The target is the regulatory protein RecX from an unclassified member of the Microbacteriaceae, possibly just one domain of it. The site is a largely helical surface edged by loops, and the binder is a 71-residue minibinder with three helices.

Target sequence: MRPASADGERDAEIIAFPTRSNLVEPTLPTVDKEAVVIALRETLNEVATLTKSPETSEVAEVPTQPKALRKAHNVSLHALAARGQSLGEIEKRLRYKELSNEVIAVEIARLSEAGLIDDEALAADLVERWGVRQGLGRQAIASKLRQRSIAPEIIEAALSVVSNQDESDRLEEVAADRARKLSGLAPAVARRRLEAFLARKGYRGSHVREVIDRVLA

Starting binder: SNREDLEMLLSELVQIVAMLFRAGLFDEAREAHRTIISVAREHGFEDLAEGAREVYRYLRRKYLGDDSDDD

Predicted complex (target, then binder):
């Protein structure tokens, strides 16, 4: 059970290395190439205009929020450099920096529009990684997604793409591999240990018992 | 002020670089990134430049497979 401590969350300056990115190609919505190029050209033109101006323009009598928005942008950039972030993770980091709810909402909207946060895509990528590479069952994956502050509806949708057959095949392999390491124990001991191991991997239900019976037979 | 407006525009350019990667426009993303760094350095936006470099490295790894894990 993860406590709500601030140990890892208060170290926002410590940037985790980019993790191994071996995700299946994202199935994200297609980006409109022409719209992005237009936005690029318009923004570059504005930058060029401001860098060529010899005088300070007082066009924007800036409200009190620009400094807070700049801080929000910097916090978000640092978080995203470490790894993909959920909406909830960004929100928590921004709140830790004492930014107002209004500023946080603006920043989250900007990141979502740019595709820099996308909880559905993040959840899909994590389900694939944890299921395929770590052999985790649905319950362990759901728990880890919850720890990443991903909403229950998105967790359920992401897990719905894991076929029952694929999970069953993975359970059989994981159980058989572990059972070989328990072969020197008394049968009752081996069964208890295998059951606990599979529960920690996130496999639960009557199907698990059938697999345990089979691999220990 | 012009300085604050410029910093905001550079931050928006970082987001546009991410969209360029999603669209598969990698040469455009590289050129935009170089502009971000050049302007940020020229105007002393050190935190923005550092964050932009970190985001750009992440995007290259994600979309171009530049994996620096060498174990």
């Amino acid at each position: 059970m993860r406590p709500a401590s601030a140990d890892g969350e208060r170290d926002a300056e410590i940037i985790a290395f980019p993790t191994r990115s071996n995700l299946v190609e994202p199935t994200l919505p297609t980006v409109d190439k022409e719209a992005v190029v237009i936005a690029l050209r318009e923004t570059l033109n504005e930058v060029a205009t401001l860098t060529k101006s010899p005088e300070t323009s007082e066009v924007a009598e800036v409200p009190t929020q620009p400094k807070a928005l700049r801080k929000a942008h910097n916090v978000s950039l640092h978080a995203l450099a470490a790894r993909g972030q959920s909406l909830g993770e960004i929100e928590k980091r921004l709140r830790y920096k004492e930014l107002s709810n209004e500023v946080i909402a603006v920043e989250i909207a900007r990141l979502s529009e740019a595709g820099l946060i996308d909880d559905e895509a993040l959840a899909a990528d994590l389900v694939e990684r944890w299921g395929v590479r770590q052999g985790l069952g649905r319950q362990a994956i759901a728990s880890k997604l919850r720890q990443r502050s991903i909403a229950p509806e998105i967790i359920e949708a992401a897990l719905s793409v894991v076929s029952n057959q694929d999970e069953s095949d993975r359970l059989e392999e994981v159980a058989a591999d572990r059972a070989r390491k328990l072969s020197g124990l008394a049968p009752a001991v081996a069964r208890r240990r295998l059951e606990a191991f599979l529960a920690r991997k996130g496999y639960r239900g009557s199907h698990v018992r059938e697999v345990i019976d089979r691999v220990l037979a | 002020s012009n300085r604050e407006d410029l910093e905001m525009l550079l931050s928006e350019l970082v987001q546009i670089v991410a969209m360029l990667f999603r669209a598969g426009l990698f040469d455009e993303a590289r050129e935009a990134h170089r502009t971000i760094i050049s302007v940020a350095r020229e105007h002393g936006f050190e935190d923005l430049a550092e964050g932009a470099r970190e985001v750009y490295r992440y995007l290259r790894r994600k979309y171009l497979g530049d994996d620096s894990d060498d174990d």

The binder's first helix lies along target residues Val36 to Thr51 and also reaches His73, Leu77 and Arg110. Its third helix meets target Leu77 and Ala81. All structures and binding effects here are computed, not measured. Each mutant is compared with the parent, the best design so far, and mutations are always in the binder.

## L48M

Q: Do the predictions make L48M worth pursuing?

A: Not for binding, which is predicted to stay about the same. Leu48, in the third helix, has no steady target contact. Methionine reaches target Leu77, but to no evident benefit, so the parent stays.

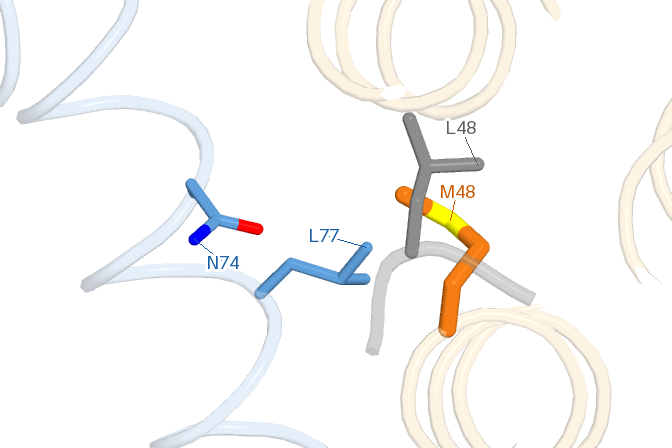
L48M near target Asn74 and Leu77, with the old side chain gray, the new one orange and target residues blue. Each close-up shows one of several predicted models, with close polar atoms joined by dashes; the text counts only contacts that most of the models share.

## Q15Y

Q: Is Q15Y predicted to make a better or a worse binder?

A: A better one, and it becomes the parent. Both glutamine and tyrosine at this first-helix position rest against target Arg110, but the ring probably offers the arginine a broader surface. Binder Ser11 also gains a hydrogen bond to target Asn74.

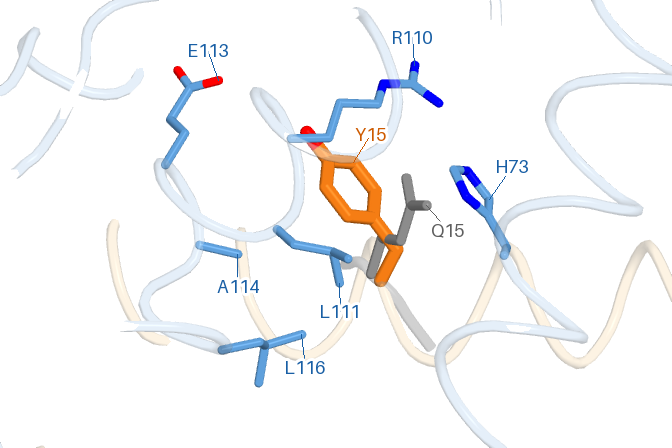
Q15Y with target His73, Arg110, Glu113 and Ala114.

## G51A

Q: What is the computed binding consequence of G51A?

A: Enhanced binding, so it joins Q15Y in the parent. Gly51 only grazes target Leu77 and Ala81, whereas alanine's methyl group settles against Leu77 and may also steady the third helix. Further along, binder Leu59 now meets target Leu116, and binder Lys62 contacts target Gly115 and forms a salt bridge with Asp118.

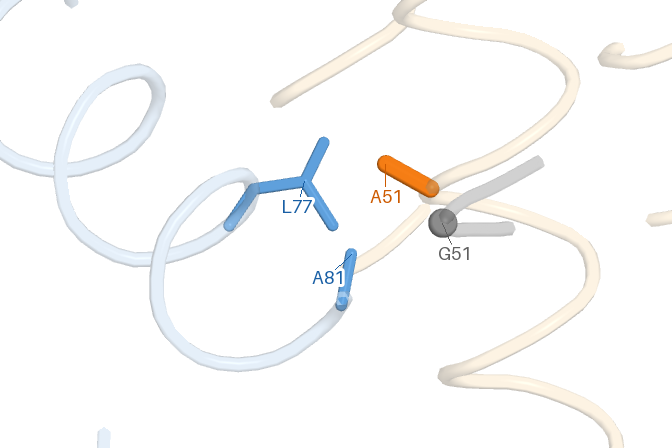
G51A beside target Leu77 and Ala81.

## R22K

Q: How is predicted binding affected by R22K?

A: Hardly at all, and the parent stays. Arg22, late in the first helix, touches target Val31 and hydrogen-bonds to the backbone of Pro29 and Glu113. Lysine keeps the charge and loses only the Pro29 bond, which seems dispensable.

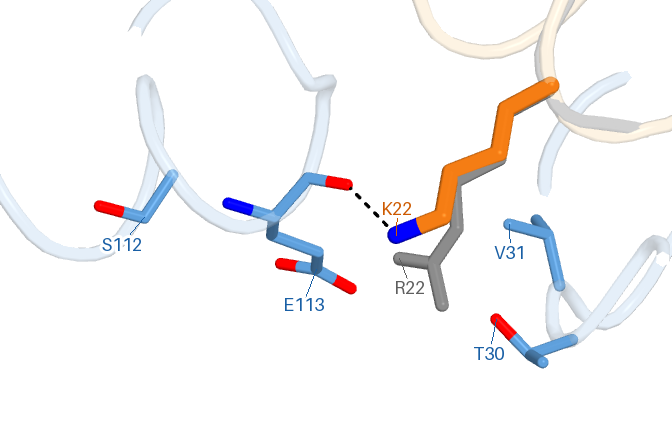
R22K near target Val31 and Glu113, with the old binder laid onto the new pose.

## L25M+E54L

Q: Is L25M+E54L likely to gain or lose affinity?

A: It is predicted to lose affinity and is set aside. In the binder's loop, Met25 keeps leucine's contact with target Lys33 and adds Val37. Leu54 touches target Ala81, as glutamate does. Binder Lys62 leaves target Gly115, but this pair alone cannot show which mutation is responsible.

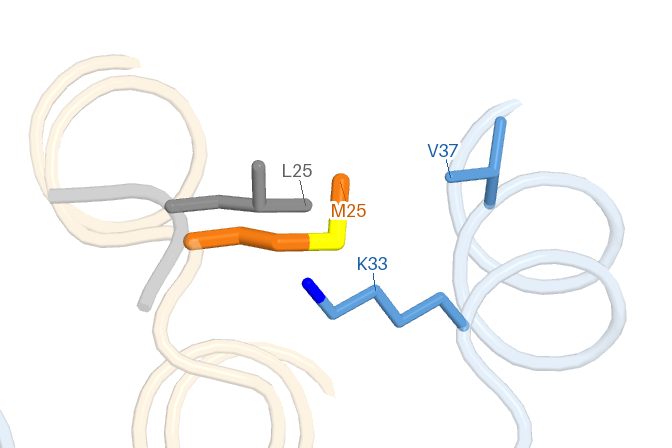
L25M beside target Lys33 and Val37.

## A18L+R22K

Q: Does A18L+R22K do anything to modelled binding?

A: Yes, it weakens it. Ala18, in the first helix, sits against target Leu116, while leucine meets Ala114 instead. Binder Tyr15 and Met19 lose Ala114, and Lys22 makes neither of arginine's backbone hydrogen bonds. Since R22K alone is neutral, crowding by Leu18 is the likely cause, perhaps compounded by the lysine.

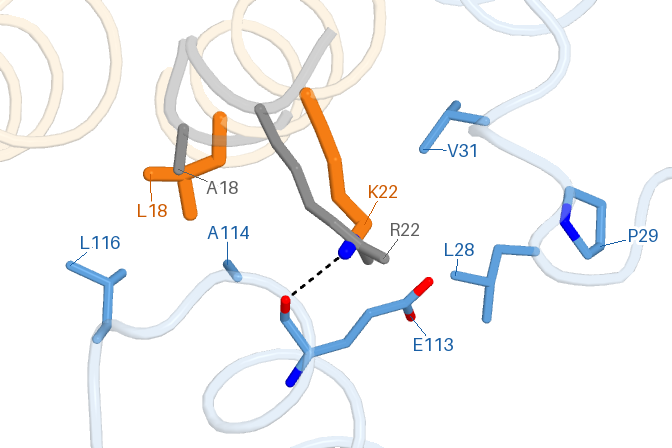
A18L+R22K with target Pro29, Val31, Glu113, Ala114 and Leu116.

## E54L

Q: Is E54L worth pursuing on its own?

A: No, it is predicted to bind worse. Leucine preserves the contact with target Ala81, but further along the third helix, Leu59 and Lys62 lose their hold on target Leu116, Gly115 and Asp118. The local contact does not explain why. This mutation could account for the decline of L25M+E54L.

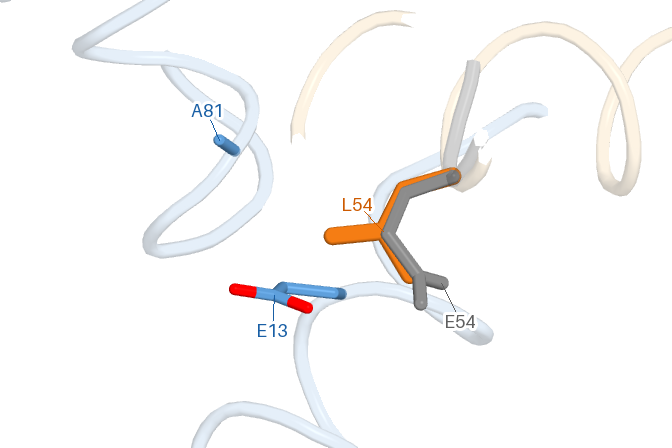
E54L with target Glu13 and Ala81, the old binder laid onto the new pose.

## E7M

Q: Does E7M make a better or a worse binder in the model?

A: Neither; it stays comparable and is not kept. In the parent, Glu7 of the first helix only brushes target Asn74, and methionine finds no lasting partner.

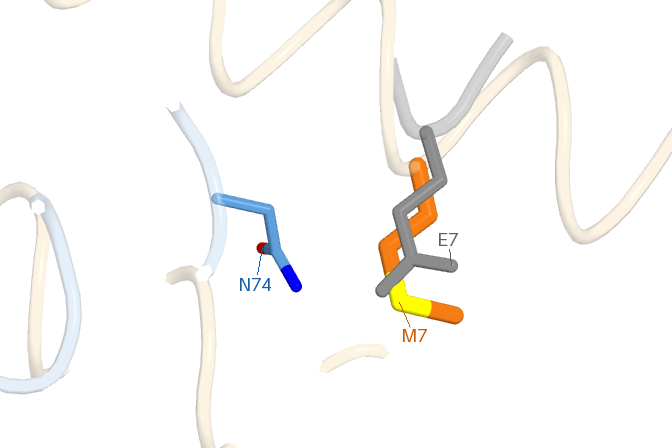
E7M near target Asn74.

## S11D

Q: What does S11D mean for predicted binding?

A: Reduced binding. Ser11, in the first helix, hydrogen-bonds to target Asn74 and, through backbone, to His73. Aspartate loses both bonds and makes only glancing contact there and with Leu77. A negative charge is probably costly to shield from water in this spot.

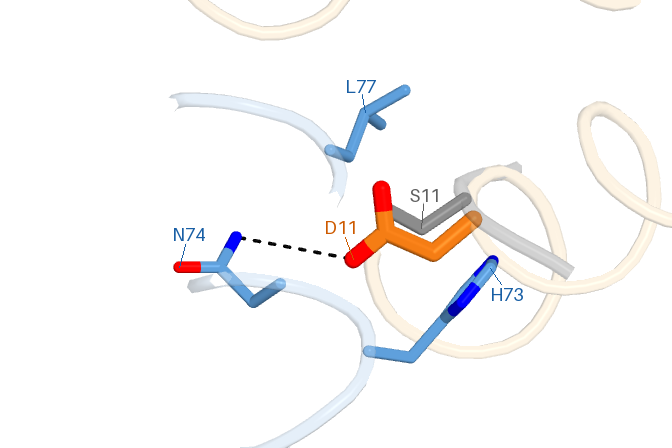
S11D with target His73, Asn74 and Leu77.

## L59Y

Q: How does L59Y affect computed binding?

A: Negatively. Leu59 nestles against target Leu116, whereas tyrosine merely skims Ala114. Binder Val39 and His43, in the second helix, also lose target Val47 and Thr51, suggesting that the larger ring disturbs how the bundle sits.

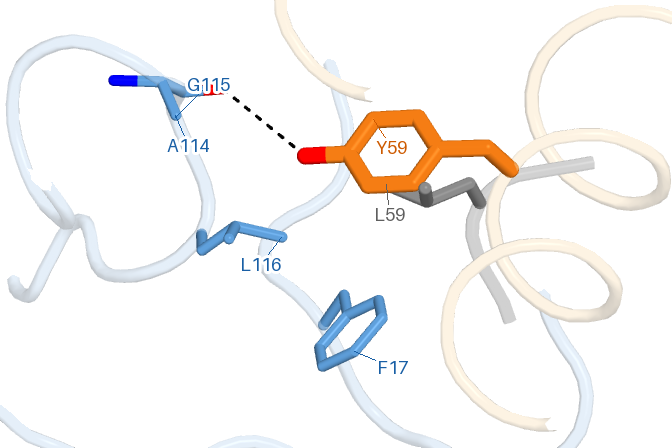
L59Y with target Phe17, Ala114, Gly115 and Leu116.

## L10K

Q: Should we expect L10K to gain or lose affinity?

A: It is expected to lose affinity. Leu10 makes a hydrophobic contact with target Val47, which lysine gives up for a faint touch on Leu77. The binder shifts, and its Glu12 loses a salt bridge to target Arg110. A charge seems ill suited to this greasy stretch.

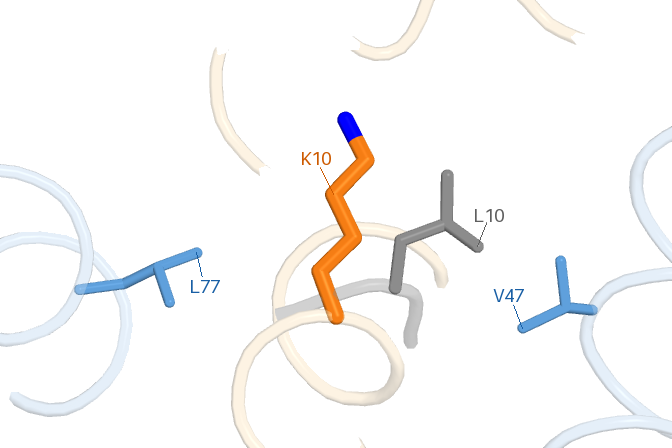
L10K with target Val47 and Leu77.

## Y15E

Q: Does Y15E change predicted binding at all?

A: Yes, it weakens it greatly. Tyr15 lies against target His73, Arg110 and Ala114. Glutamate loses Ala114 and forms a salt bridge with Arg110, but binder Glu12 loses its own bridge to that arginine and the pose shifts. Trading one ion pair for another apparently cannot replace the ring's surface.

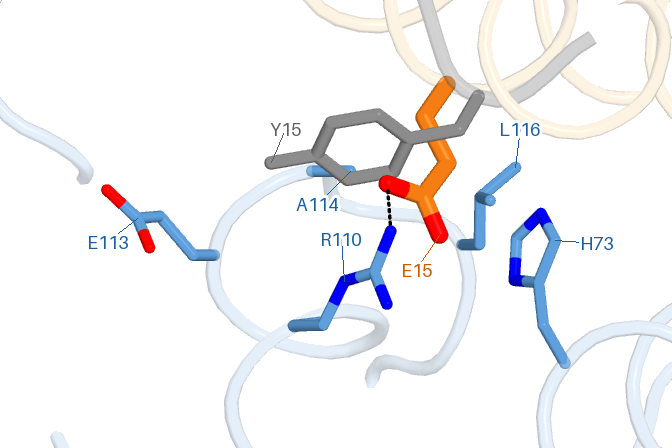
Y15E with target His73, Arg110 and Ala114.

## N2D+A51G

Q: Do the predictions support pursuing N2D+A51G?

A: No, modelled binding is worse. Asn2, at the start of the first helix, touches target Leu50 and hydrogen-bonds to the Glu55 backbone, while aspartate hardly engages. Gly51 gives up the firm contact with target Leu77. Undoing the helpful G51A could explain the loss, so N2D's share is unknown.

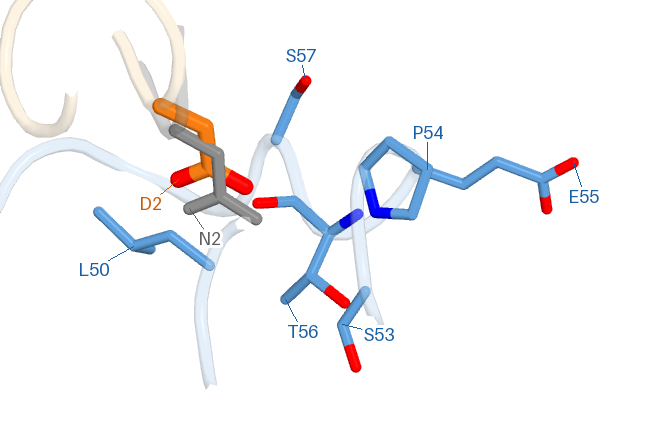
N2D near target Leu50 and the loop from Ser53 to Ser57.

## N2L

Q: Is the N2L mutant a better or a worse binder, as computed?

A: Neither, so the parent stays. Leucine exchanges asparagine's contacts with target Leu50 and Glu55 for one with Pro54. The backbone hydrogen bond appears replaceable.

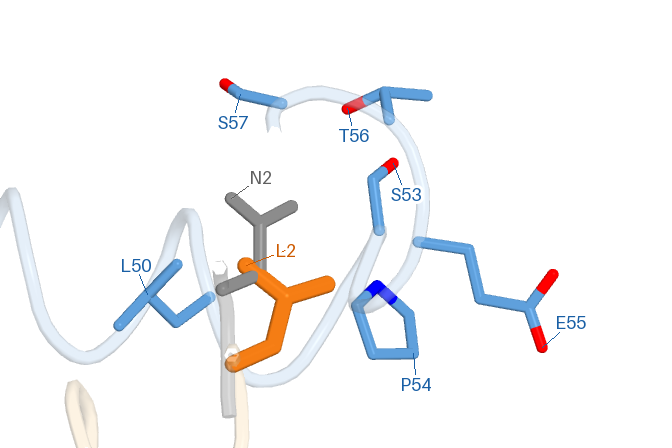
N2L near target Leu50, Pro54 and Glu55.

## L9F

Q: What is the predicted consequence of L9F?

A: Reduced binding. Leu9 fits against target Glu46, Val47 and Leu50. Phenylalanine adds Thr43 and Arg70 but loses Val47, and distant binder Lys62 lets go of target Gly115 and Asp118. The ring may be too bulky to seat the first helix in the same way.

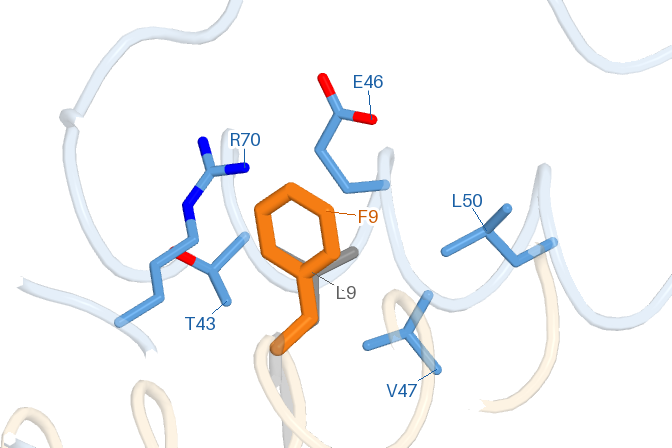
L9F with target Thr43, Glu46, Val47, Leu50 and Arg70.

## E7D

Q: How does modelled binding respond to E7D?

A: Negatively. Aspartate hydrogen-bonds to target Asn74, which glutamate only brushes, yet binder Leu59 and Lys62 lose their target contacts. Methionine is tolerated here, so one possible reason is that aspartate suits a helix less well than either longer residue.

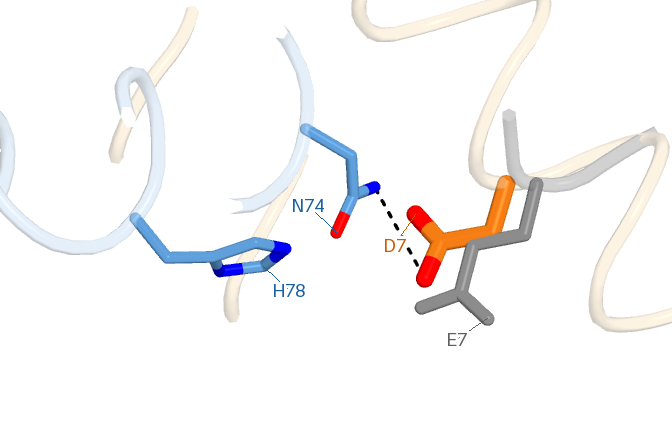
E7D near target Asn74 and His78.

## M8F+S11I

Q: Is M8F+S11I likely to gain or lose affinity?

A: It is predicted to gain affinity and becomes the parent. Phe8 keeps methionine's contact with target Arg70 and adds Gln65. Ile11 trades serine's hydrogen bonds for close packing against target His73, Asn74 and Leu77. The added nonpolar surface plausibly outweighs binder Leu59 losing target Leu116, though neither mutation is tested alone.

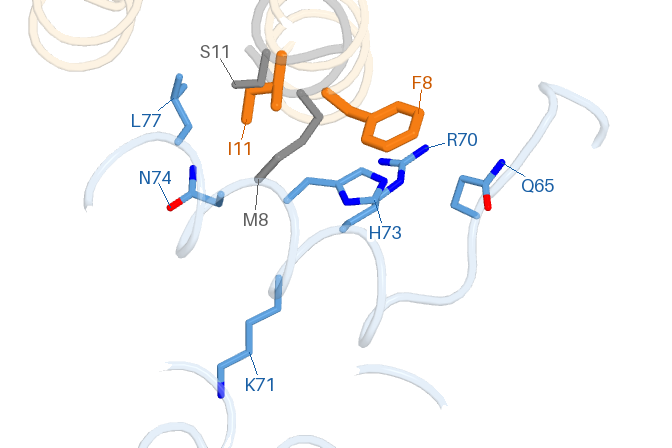
M8F+S11I with target Gln65, Arg70, His73, Asn74 and Leu77.

## What RecX wants from a binder

The best design carries M8F+S11I+Q15Y+G51A. It is predicted to bind far better than the start, with a confidently modelled interface.

Final binder: SNREDLEFLLIELVYIVAMLFRAGLFDEAREAHRTIISVAREHGFEDLAEAAREVYRYLRRKYLGDDSDDD

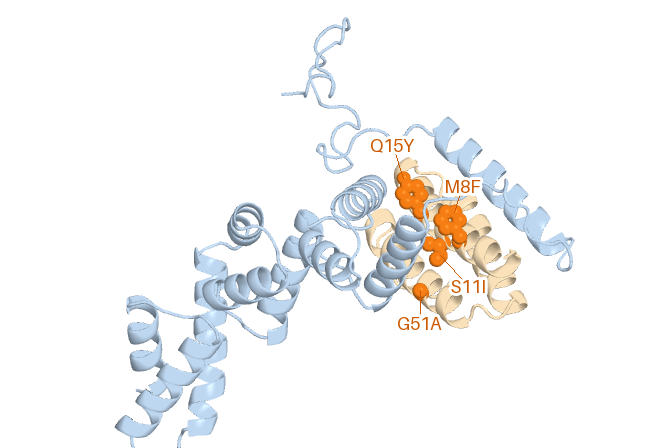
The final complex, with the target pale blue, the binder pale orange and side chains that differ from the start as orange spheres.

The predictions favor a hydrophobic first helix, with binder Leu6, Leu9, Leu13, Ile16, Met19 and Leu20 covering the target from Val36 to Thr51. They favor an aromatic ring at binder position 15 against target Arg110, alanine at 51 against Leu77, and the pairing of Phe8 and Ile11 along the target's Gln65 to Leu77 stretch. At the edges, binder Arg22 bonds to the target backbone and Lys62 pairs with target Asp118.

Binder positions 2, 7, 22 and 48 each tolerate a swap without predicted gain. The models argue against lysine at 10, acids at 11 or 15, aspartate at 7, leucine at 54, aromatic rings at 9 or 59, and probably extra bulk at 18. A new hydrogen bond or salt bridge is not enough in itself: the favored changes add nonpolar surface where it fits.